Student: The target is the Na+-translocating membrane potential-generating system MpsC domain-containing protein from Bacillota.

Target sequence: MTKERMNAIRIIDELIAYFFAQQITDINIDLDYGLSQTEISVQGPCKEEPADLDQLEDVLNSERQEELEEYYSSLLGENRNYHELNLLGALVDGADITFDNQQLSITVYRKRS

Starting nanobody, numbered sequentially: QVQLQESGGGLVQAGGSLRLSCAASGTFSIINTMGWYRQAPGKERELVASISRYDFTKYADSVKGRFTISRDNAKNTVYLQMNSLKPEDTAVYYCAVTVRRSPGSYGSTTYWGQGTQVTVSS

Co-folded model of the target and the binder:
């Protein structure tokens, strides 16, 4: 499995974990795994706006750090309980978060290196 | 309240080019997504192209390789360069802009332009 495919799987895993933490189990996932970019969108019903969306926004829209990406890629599988937003921020180049009409939607973007 | 100023439509011969533009102004926190939809007579409105605030793009299969979307965040303007136009591209083209309504809120609203006619003669 290529490094980029592994990273896409890891991103989806962390997004689903975030949704589960918000008690969202009716989840729709859209993966657009292109030649030069990956876009992942996850959405589901959510009664109340999650309290940590500002923190999530900041982490997901911080500059991606190649050193952290390499570190977390080497730990995949051994850190099975890891749900930190910092891992997600290390793997993505930006995100759009919306919460409207009791629907949470997170779309993340990653450029291929 | 957001207002959209569209321009660039018109009549062109097949194989020709047009460039659409749409400038957003008004009160908003962040413009998330800008794009273009089109609707031909008797058909449903369809996505043509969209671009995120991180310059990630999507295109309808029917326009890939011929159309290019871009945005200028300093001017809050989106552009659609349409090359190698075909008669089936004839439609009303609508600018669509999705904004985050206010600071500290994650609600979003999509605003639509009034539409500009693009007609491609054979």
């Amino acid at each position: 499995m290529t490094k980029e495919r592994m990273n896409a799987i890891r991103i989806i895993d962390e997004l689903i974990a975030y949704f589960f933490a918000q008690q969202i189990t009716d989840i729709n996932i859209d993966l657009d795994y292109g030649l030069s970019q990956t876009e992942i969108s996850v959405q589901g019903p959510c009664k109340e706006e999650p309290a940590d969306l500002d923190q999530l926004e900041d982490v997901l829209n911080s500059e991606r750090q190649e050193e952290l990406e390499e570190y977390y890629s080497s730990l995949l599988g051994e850190n099975r309980n890891y749900h930190e937003l910092n891992l997600l921020g290390a793997l993505v180049d930006g995100a759009d978060i919306t919460f409207d009409n009791q629907q949470l939607s997170i779309t993340v973007y990653r450029k291929r290196s | 309240q957001v207002q959209l100023q569209e321009s660039g439509g018109g009549l062109v011969q097949a194989g020709g080019s047009l460039r659409l533009s749409c400038a957003a102004s008004g009160t908003f926190s962040i413009i998330n997504t800008m794009g273009w939809y089109r609707q031909a007579p008797g058909k449903e409105r369809e996505l043509v192209a969209s671009i995120s605030r991180y310059d990630f793009t999507k295109y309808a299969d029917s326009v890939k390789g011929r159309f290019t979307i871009s945005r200028d965040n300093a001017k809050n303007t989106v552009y659609l360069q349409m090359n190698s136009l075909k008669p089936e591209d004839t439609a009303v083209y609508y600018c669509a802009v999705t904004v985050r309504r206010s600071p500290g809120s994650y609600g979003s609203t999509t605003y639509w332009g009034q539409g500009t006619q693009v007609t491609v003669s054979s």

Tutor: All structures and outcomes here come from computational prediction, not from measurement.

Student: The binder's Gly107, in CDR3, makes a backbone-to-backbone hydrogen bond with target Phe99. Does G107R cost us any binding?

Tutor: No, predicted binding holds about level, and we keep the starting design as parent. Arginine only grazes target Phe99 and Asp100. The backbone bond goes, as does binder Arg101's salt bridge to Asp100, so neither seems essential.

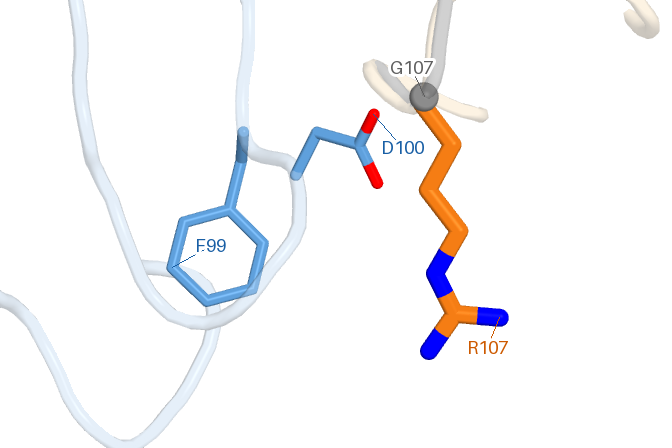
G107R beside target Phe99 and Asp100, with the old residue gray, the new one orange and target residues blue. Each close-up shows one of several predicted models, with close polar atoms joined by dashes; a bond that most other predictions lack is treated as absent in the text.

Student: In CDR2, binder Tyr54 hydrogen-bonds to target Asn61 and the Ala95 backbone, and rests against Asn61, Gly94, Ala95 and Tyr109. Is Y54H likely to be harmful?

Tutor: No, it is predicted to help, and this variant becomes the parent. Histidine keeps the Asn61 bond and touches Asn61 and Gly94. A smaller ring may fit more easily, though the reduced contacts don't explain the gain.

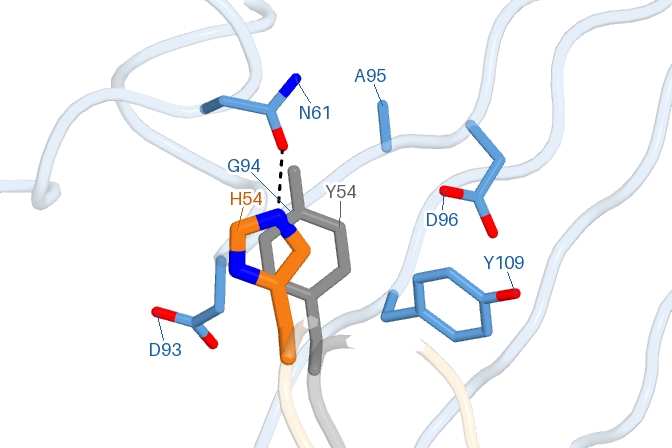
Y54H with target Asn61, Gly94, Ala95 and Tyr109.

Student: Binder Ser52, also in CDR2, lies against target Tyr109. Does S52R make the binder less effective?

Tutor: Yes, far less effective in the prediction, which finds no reliable binding arrangement. Arginine may be too long for the space beside Tyr109.

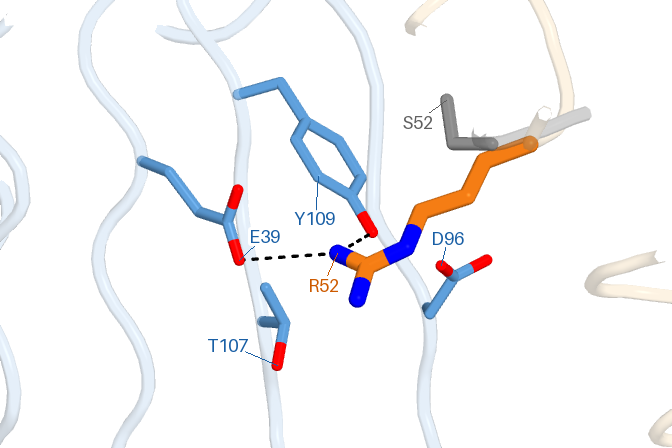
S52R with target Glu39, Asp96 and Tyr109.

Student: Binder Asn32, in CDR1, touches target Asp96. Does N32Y weaken the hold on the target?

Tutor: No, the modelled hold becomes firmer, and we carry N32Y forward. Tyrosine lies against target Asp96 and Thr98 and hydrogen-bonds to the Ile97 backbone, a bond that binder Arg100 gives up. Binder His54 also picks up contacts with target Ala95 and Tyr109. The broad ring probably helps by covering more of the target's strand.

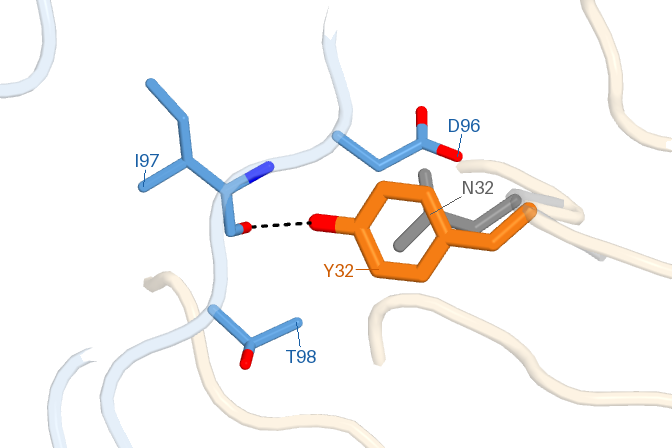
N32Y with target Asp96, Ile97 and Thr98.

Student: Binder Phe56, in CDR2, nestles against target Gln37, Tyr109, Arg110 and Lys111. Does F56W cost us binding?

Tutor: Yes, much of the predicted binding is lost. Tryptophan keeps Gln37 and Tyr109 and hydrogen-bonds to target Glu39, but leaves Arg110 and Lys111. Binder Ser52 loses Tyr109, and binder Thr57 loses its backbone bond to Gln37, suggesting that the larger ring displaces the loop.

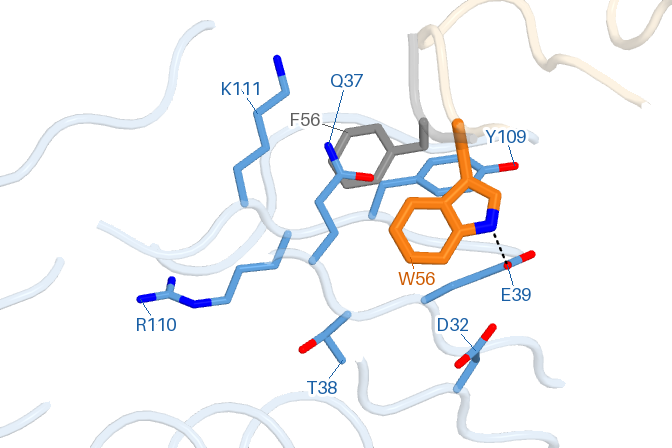
F56W with target Gln37, Glu39, Tyr109, Arg110 and Lys111.

Student: Is F56L, at the same site against those four target residues, likely to be harmful?

Tutor: Yes, likely very harmful, and the predicted placement becomes uncertain. Leucine is hydrophobic too, but may lack the flat face needed to span this patch.

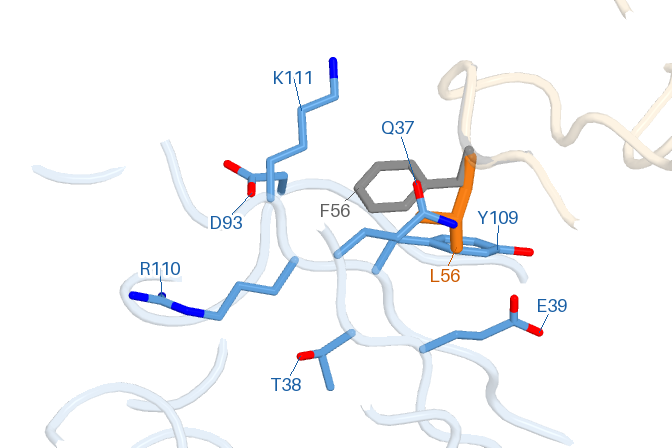
F56L laid onto the parent's pose, with target Gln37, Tyr109, Arg110 and Lys111.

Student: Binder His54 now hydrogen-bonds to target Asn61 and the Ala95 backbone, and touches Gly94 and Tyr109. Does H54N make the binder less effective?

Tutor: Yes, it is expected to be much less effective, with no dependable complex emerging. Asparagine can form hydrogen bonds, so the ring's shape probably matters too.

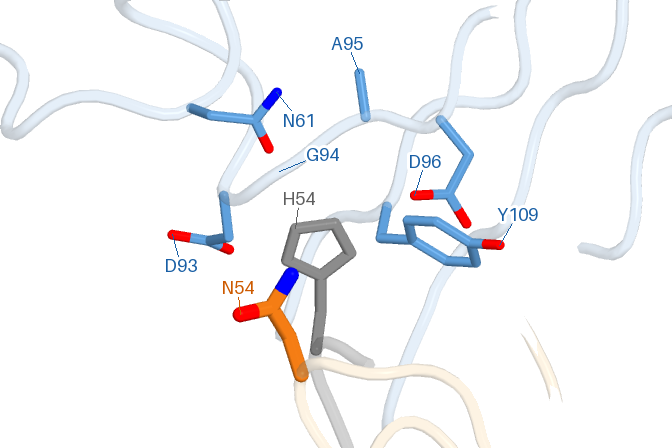
H54N laid onto the parent's pose, with target Asn61, Gly94, Ala95 and Tyr109.

Student: Back at binder Ser52, against target Tyr109, does S52L weaken the hold?

Tutor: Yes, the predicted hold drops sharply, and the binder finds no settled position. Leucine often suits an aromatic neighbor, but here it probably lacks room.

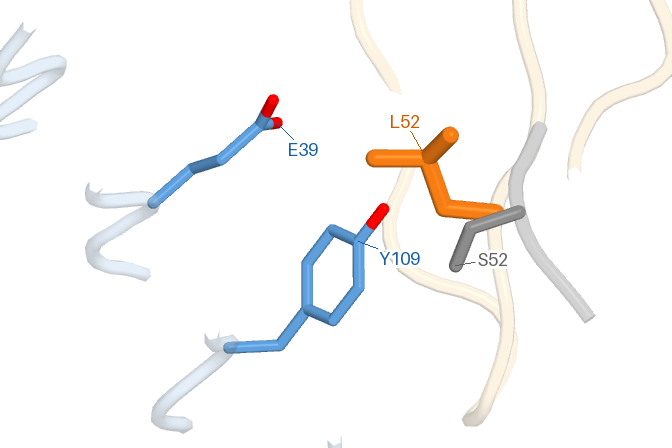
S52L laid onto the parent's pose, with target Glu39 and Tyr109.

Student: Binder Arg53, in CDR2, forms salt bridges with target Glu57 and Asp96 and hydrogen-bonds to the Ala95 backbone. Does R53Y cost us binding?

Tutor: Yes, the computed loss is large. Tyrosine makes no lasting target contact, although binder Tyr106 gains a hydrogen bond to Glu57. A neutral ring presumably cannot replace a positive charge between two acidic side chains.

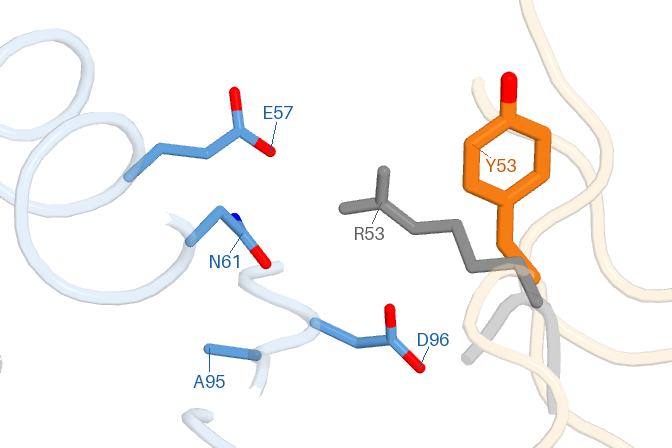
R53Y with target Glu57, Ala95 and Asp96.

Student: Is H54R likely to be harmful, given binder His54's contacts with target Asn61, Gly94, Ala95 and Tyr109?

Tutor: Yes, it is predicted to do serious harm, leaving no trustworthy arrangement to inspect. A long, charged chain may fit poorly where a compact ring sits.

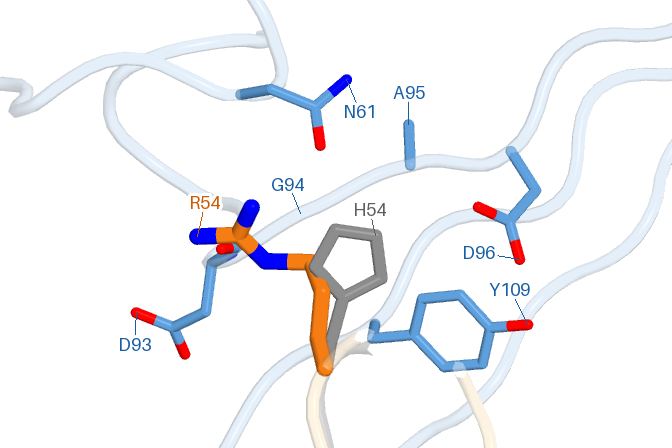
H54R laid onto the parent's pose, with target Asn61, Gly94, Ala95 and Tyr109.

Student: Does S52D, again at the serine touching target Tyr109, make the binder less effective?

Tutor: Yes, far less effective by prediction, and how it would dock is unclear. Aspartate brings negative charge toward an acidic surface. Since arginine and leucine fare badly too, the shared problem is probably their greater size.

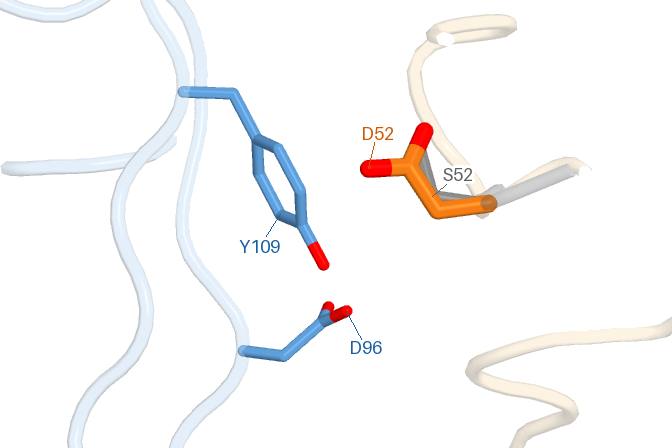
S52D laid onto the parent's pose, with target Asp96 and Tyr109.

Student: Binder Phe56 still meets target Gln37, Tyr109, Arg110 and Lys111. Does F56I weaken the hold?

Tutor: Yes, the modelled hold is reduced, though less severely than with leucine or tryptophan. Isoleucine keeps all but Arg110, and binder His54 gains a backbone bond to Lys111. Phenylalanine seems to match this surface best; why isoleucine does better than leucine is unclear.

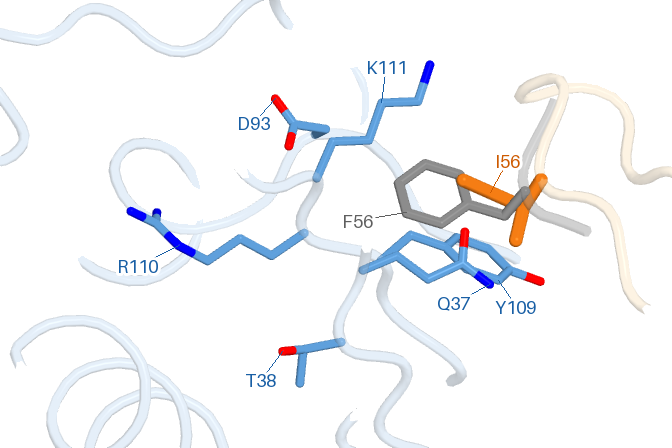
F56I with target Gln37, Tyr109, Arg110 and Lys111.

Student: In CDR3, binder Arg100 forms a salt bridge with target Glu57. Does R100G cost us binding?

Tutor: Yes, predicted binding falls. Glycine has no persistent contact with the target. Losing the charge pair with this helix is the likely cause, and the loop may also loosen.

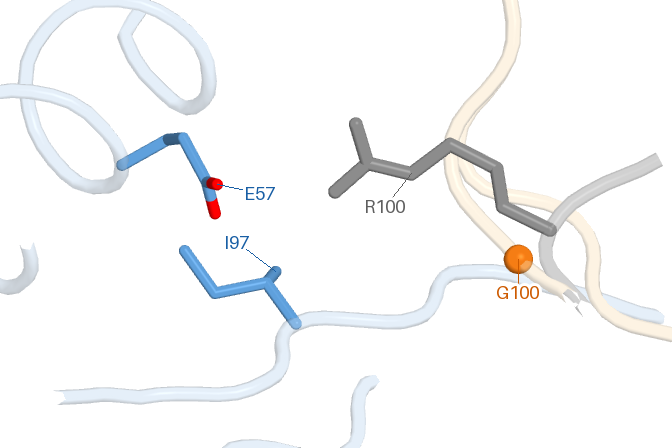
R100G with target Glu57 and Ile97.

Student: Binder Ser108, also in CDR3, touches target Thr98. Is S108T likely to be harmful?

Tutor: No, it is likely beneficial by prediction, and this variant is the new parent. Threonine keeps the Thr98 contact and adds a backbone hydrogen bond to target Asp100, while binder Tyr32 shifts from Thr98 to Ile97. Threonine's branched side chain favors an extended backbone, which may align the loop with the target's strand.

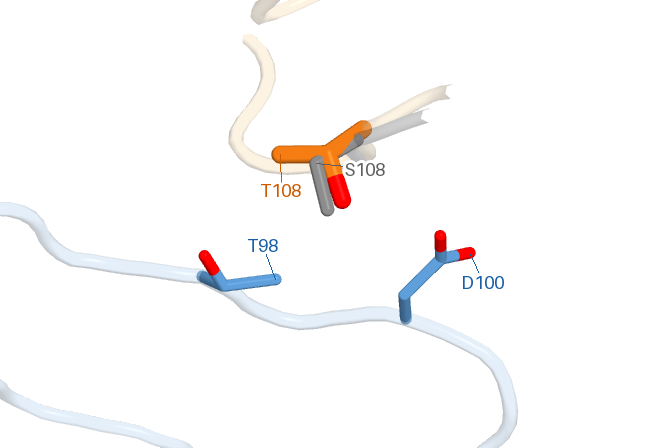
S108T with target Thr98 and Asp100.

Student: With binder Thr108 now engaging target Thr98 and Asp100, does T108G make the binder less effective?

Tutor: Yes, it is computed to be much less effective. Glycine merely brushes Asp100, binder Tyr32 moves back to Thr98, and binder Arg101 loses its salt bridge. Both threonine and serine touch Thr98, so a side chain here probably anchors the loop.

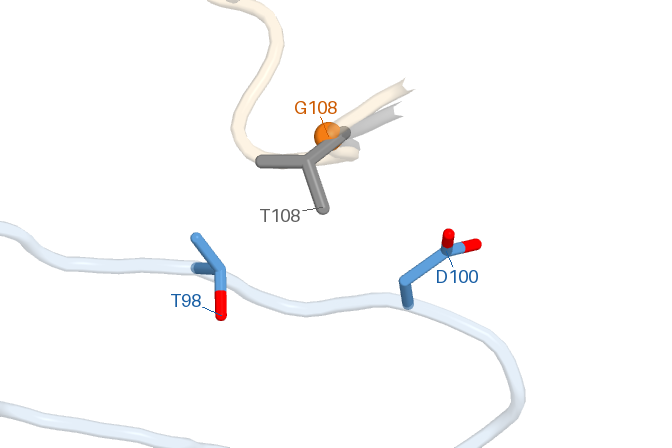
T108G with target Thr98 and Asp100.

Student: Next door, binder Gly107 has its backbone bond with target Phe99. Does G107S weaken the hold?

Tutor: No, the predicted hold is about the same, and the parent stays. Serine hydrogen-bonds to target Asp100, while the Phe99 bond and binder Arg101's salt bridge disappear. Together with the arginine variant, this suggests a tolerant position.

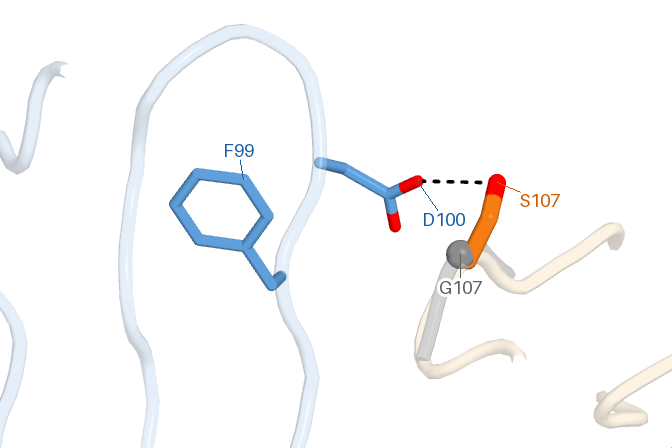
G107S with target Phe99 and Asp100.

Student: Does R53M cost us binding, at the binder arginine that engages target Glu57, Ala95 and Asp96?

Tutor: Yes, predicted binding drops steeply. Methionine only skims Asp96, binder His54 loses target Tyr109, and a few new contacts elsewhere don't compensate. Methionine offers length without charge, so, as with tyrosine, the missing charged tip is the probable cause.

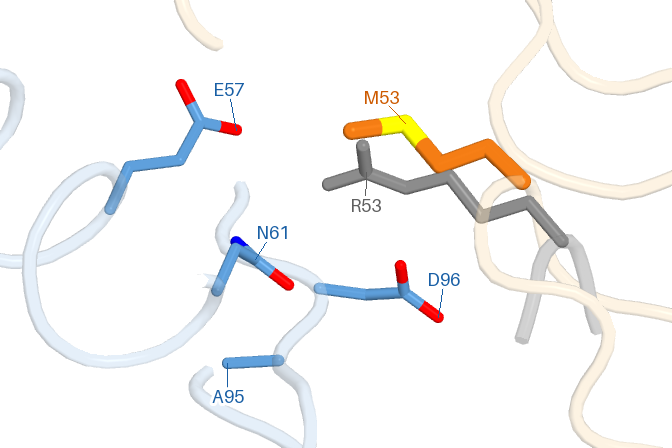
R53M with target Glu57, Ala95 and Asp96.

Student: Binder Tyr32 lies on target Asp96 and Ile97 and hydrogen-bonds to the Ile97 backbone. Is Y32R likely to be harmful?

Tutor: Yes, it is expected to be very harmful. Arginine keeps the backbone bond and adds a salt bridge to Asp96 and a hydrogen bond to target Thr98. However, it no longer rests on Ile97, and binder Thr108 loses Thr98. The ring's coverage seems to matter more than extra polar bonds.

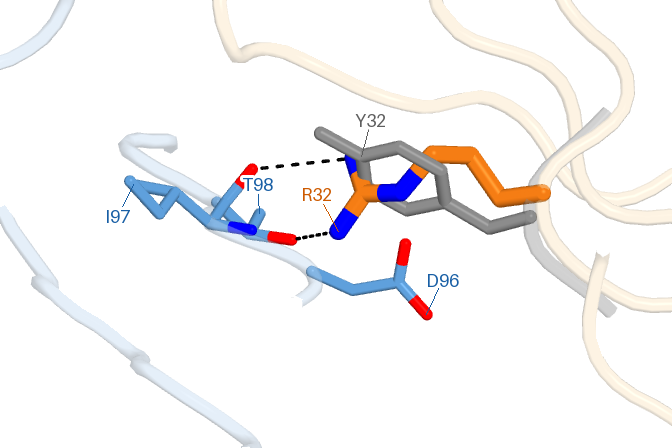
Y32R with target Asp96, Ile97 and Thr98.

Student: In this parent, binder His54 hydrogen-bonds to target Asn61 and touches Gly94, Ala95 and Tyr109. Does the reversion H54Y make the binder less effective?

Tutor: No, it is predicted to be about equally effective, and we keep histidine. Tyrosine retains Asn61, Gly94 and Tyr109, although binder Arg53 loses its bridge to target Glu57 and binder Thr57 its bond to target Gln37. Either ring seems to serve, so histidine's earlier advantage may depend on the surrounding sequence.

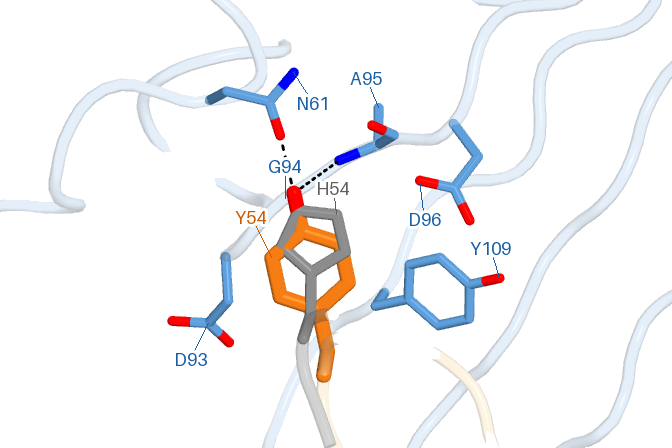
H54Y with target Asn61, Gly94, Ala95 and Tyr109.

Student: Which design is best overall?

Tutor: The one carrying N32Y+Y54H+S108T. Its predicted binding is far better than the starting design's, with moderate confidence in the modelled interface.

Final sequence: QVQLQESGGGLVQAGGSLRLSCAASGTFSIIYTMGWYRQAPGKERELVASISRHDFTKYADSVKGRFTISRDNAKNTVYLQMNSLKPEDTAVYYCAVTVRRSPGSYGTTTYWGQGTQVTVSS

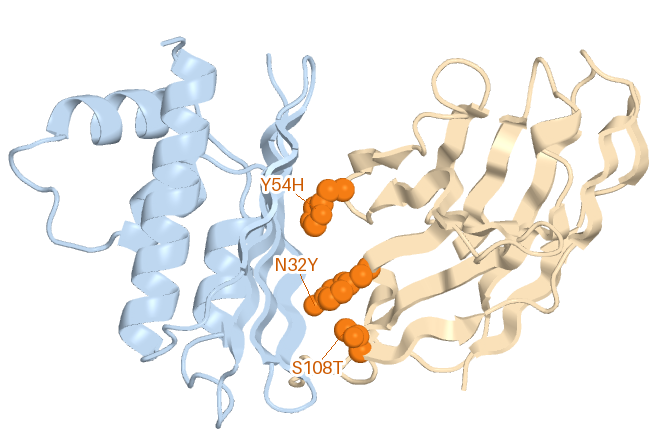
The final complex, with the target pale blue, the binder pale orange and the side chains that differ from the start as orange spheres.

Student: What does this target want from a binder?

Tutor: The predictions favor a binder that covers the strand from target Gly94 to Asp100 and brings positive charge to target Glu57 and Asp96, through binder Arg53 and Arg100. They favor particular rings: tyrosine at binder position 32 over Asp96 and Ile97, histidine or tyrosine at 54 bonding to Asn61, and phenylalanine at 56 against Gln37 and Tyr109 to Lys111. Binder position 52 does best as a small serine and 108 as threonine, while 107 tolerates change. Binder Tyr106 spans the target's helix and strand, and binder Lys58 pairs with target Glu39, but neither is varied here.

The predictions argue against enlarging binder Ser52, removing either arginine's charge, exchanging Phe56 for a larger or aliphatic side chain, losing the rings at 32 and 54, or putting glycine at 108. Even on this acidic surface, added arginine brings no predicted gain at 32, 52, 54 or 107, so charge appears to help only where the side chain also fits.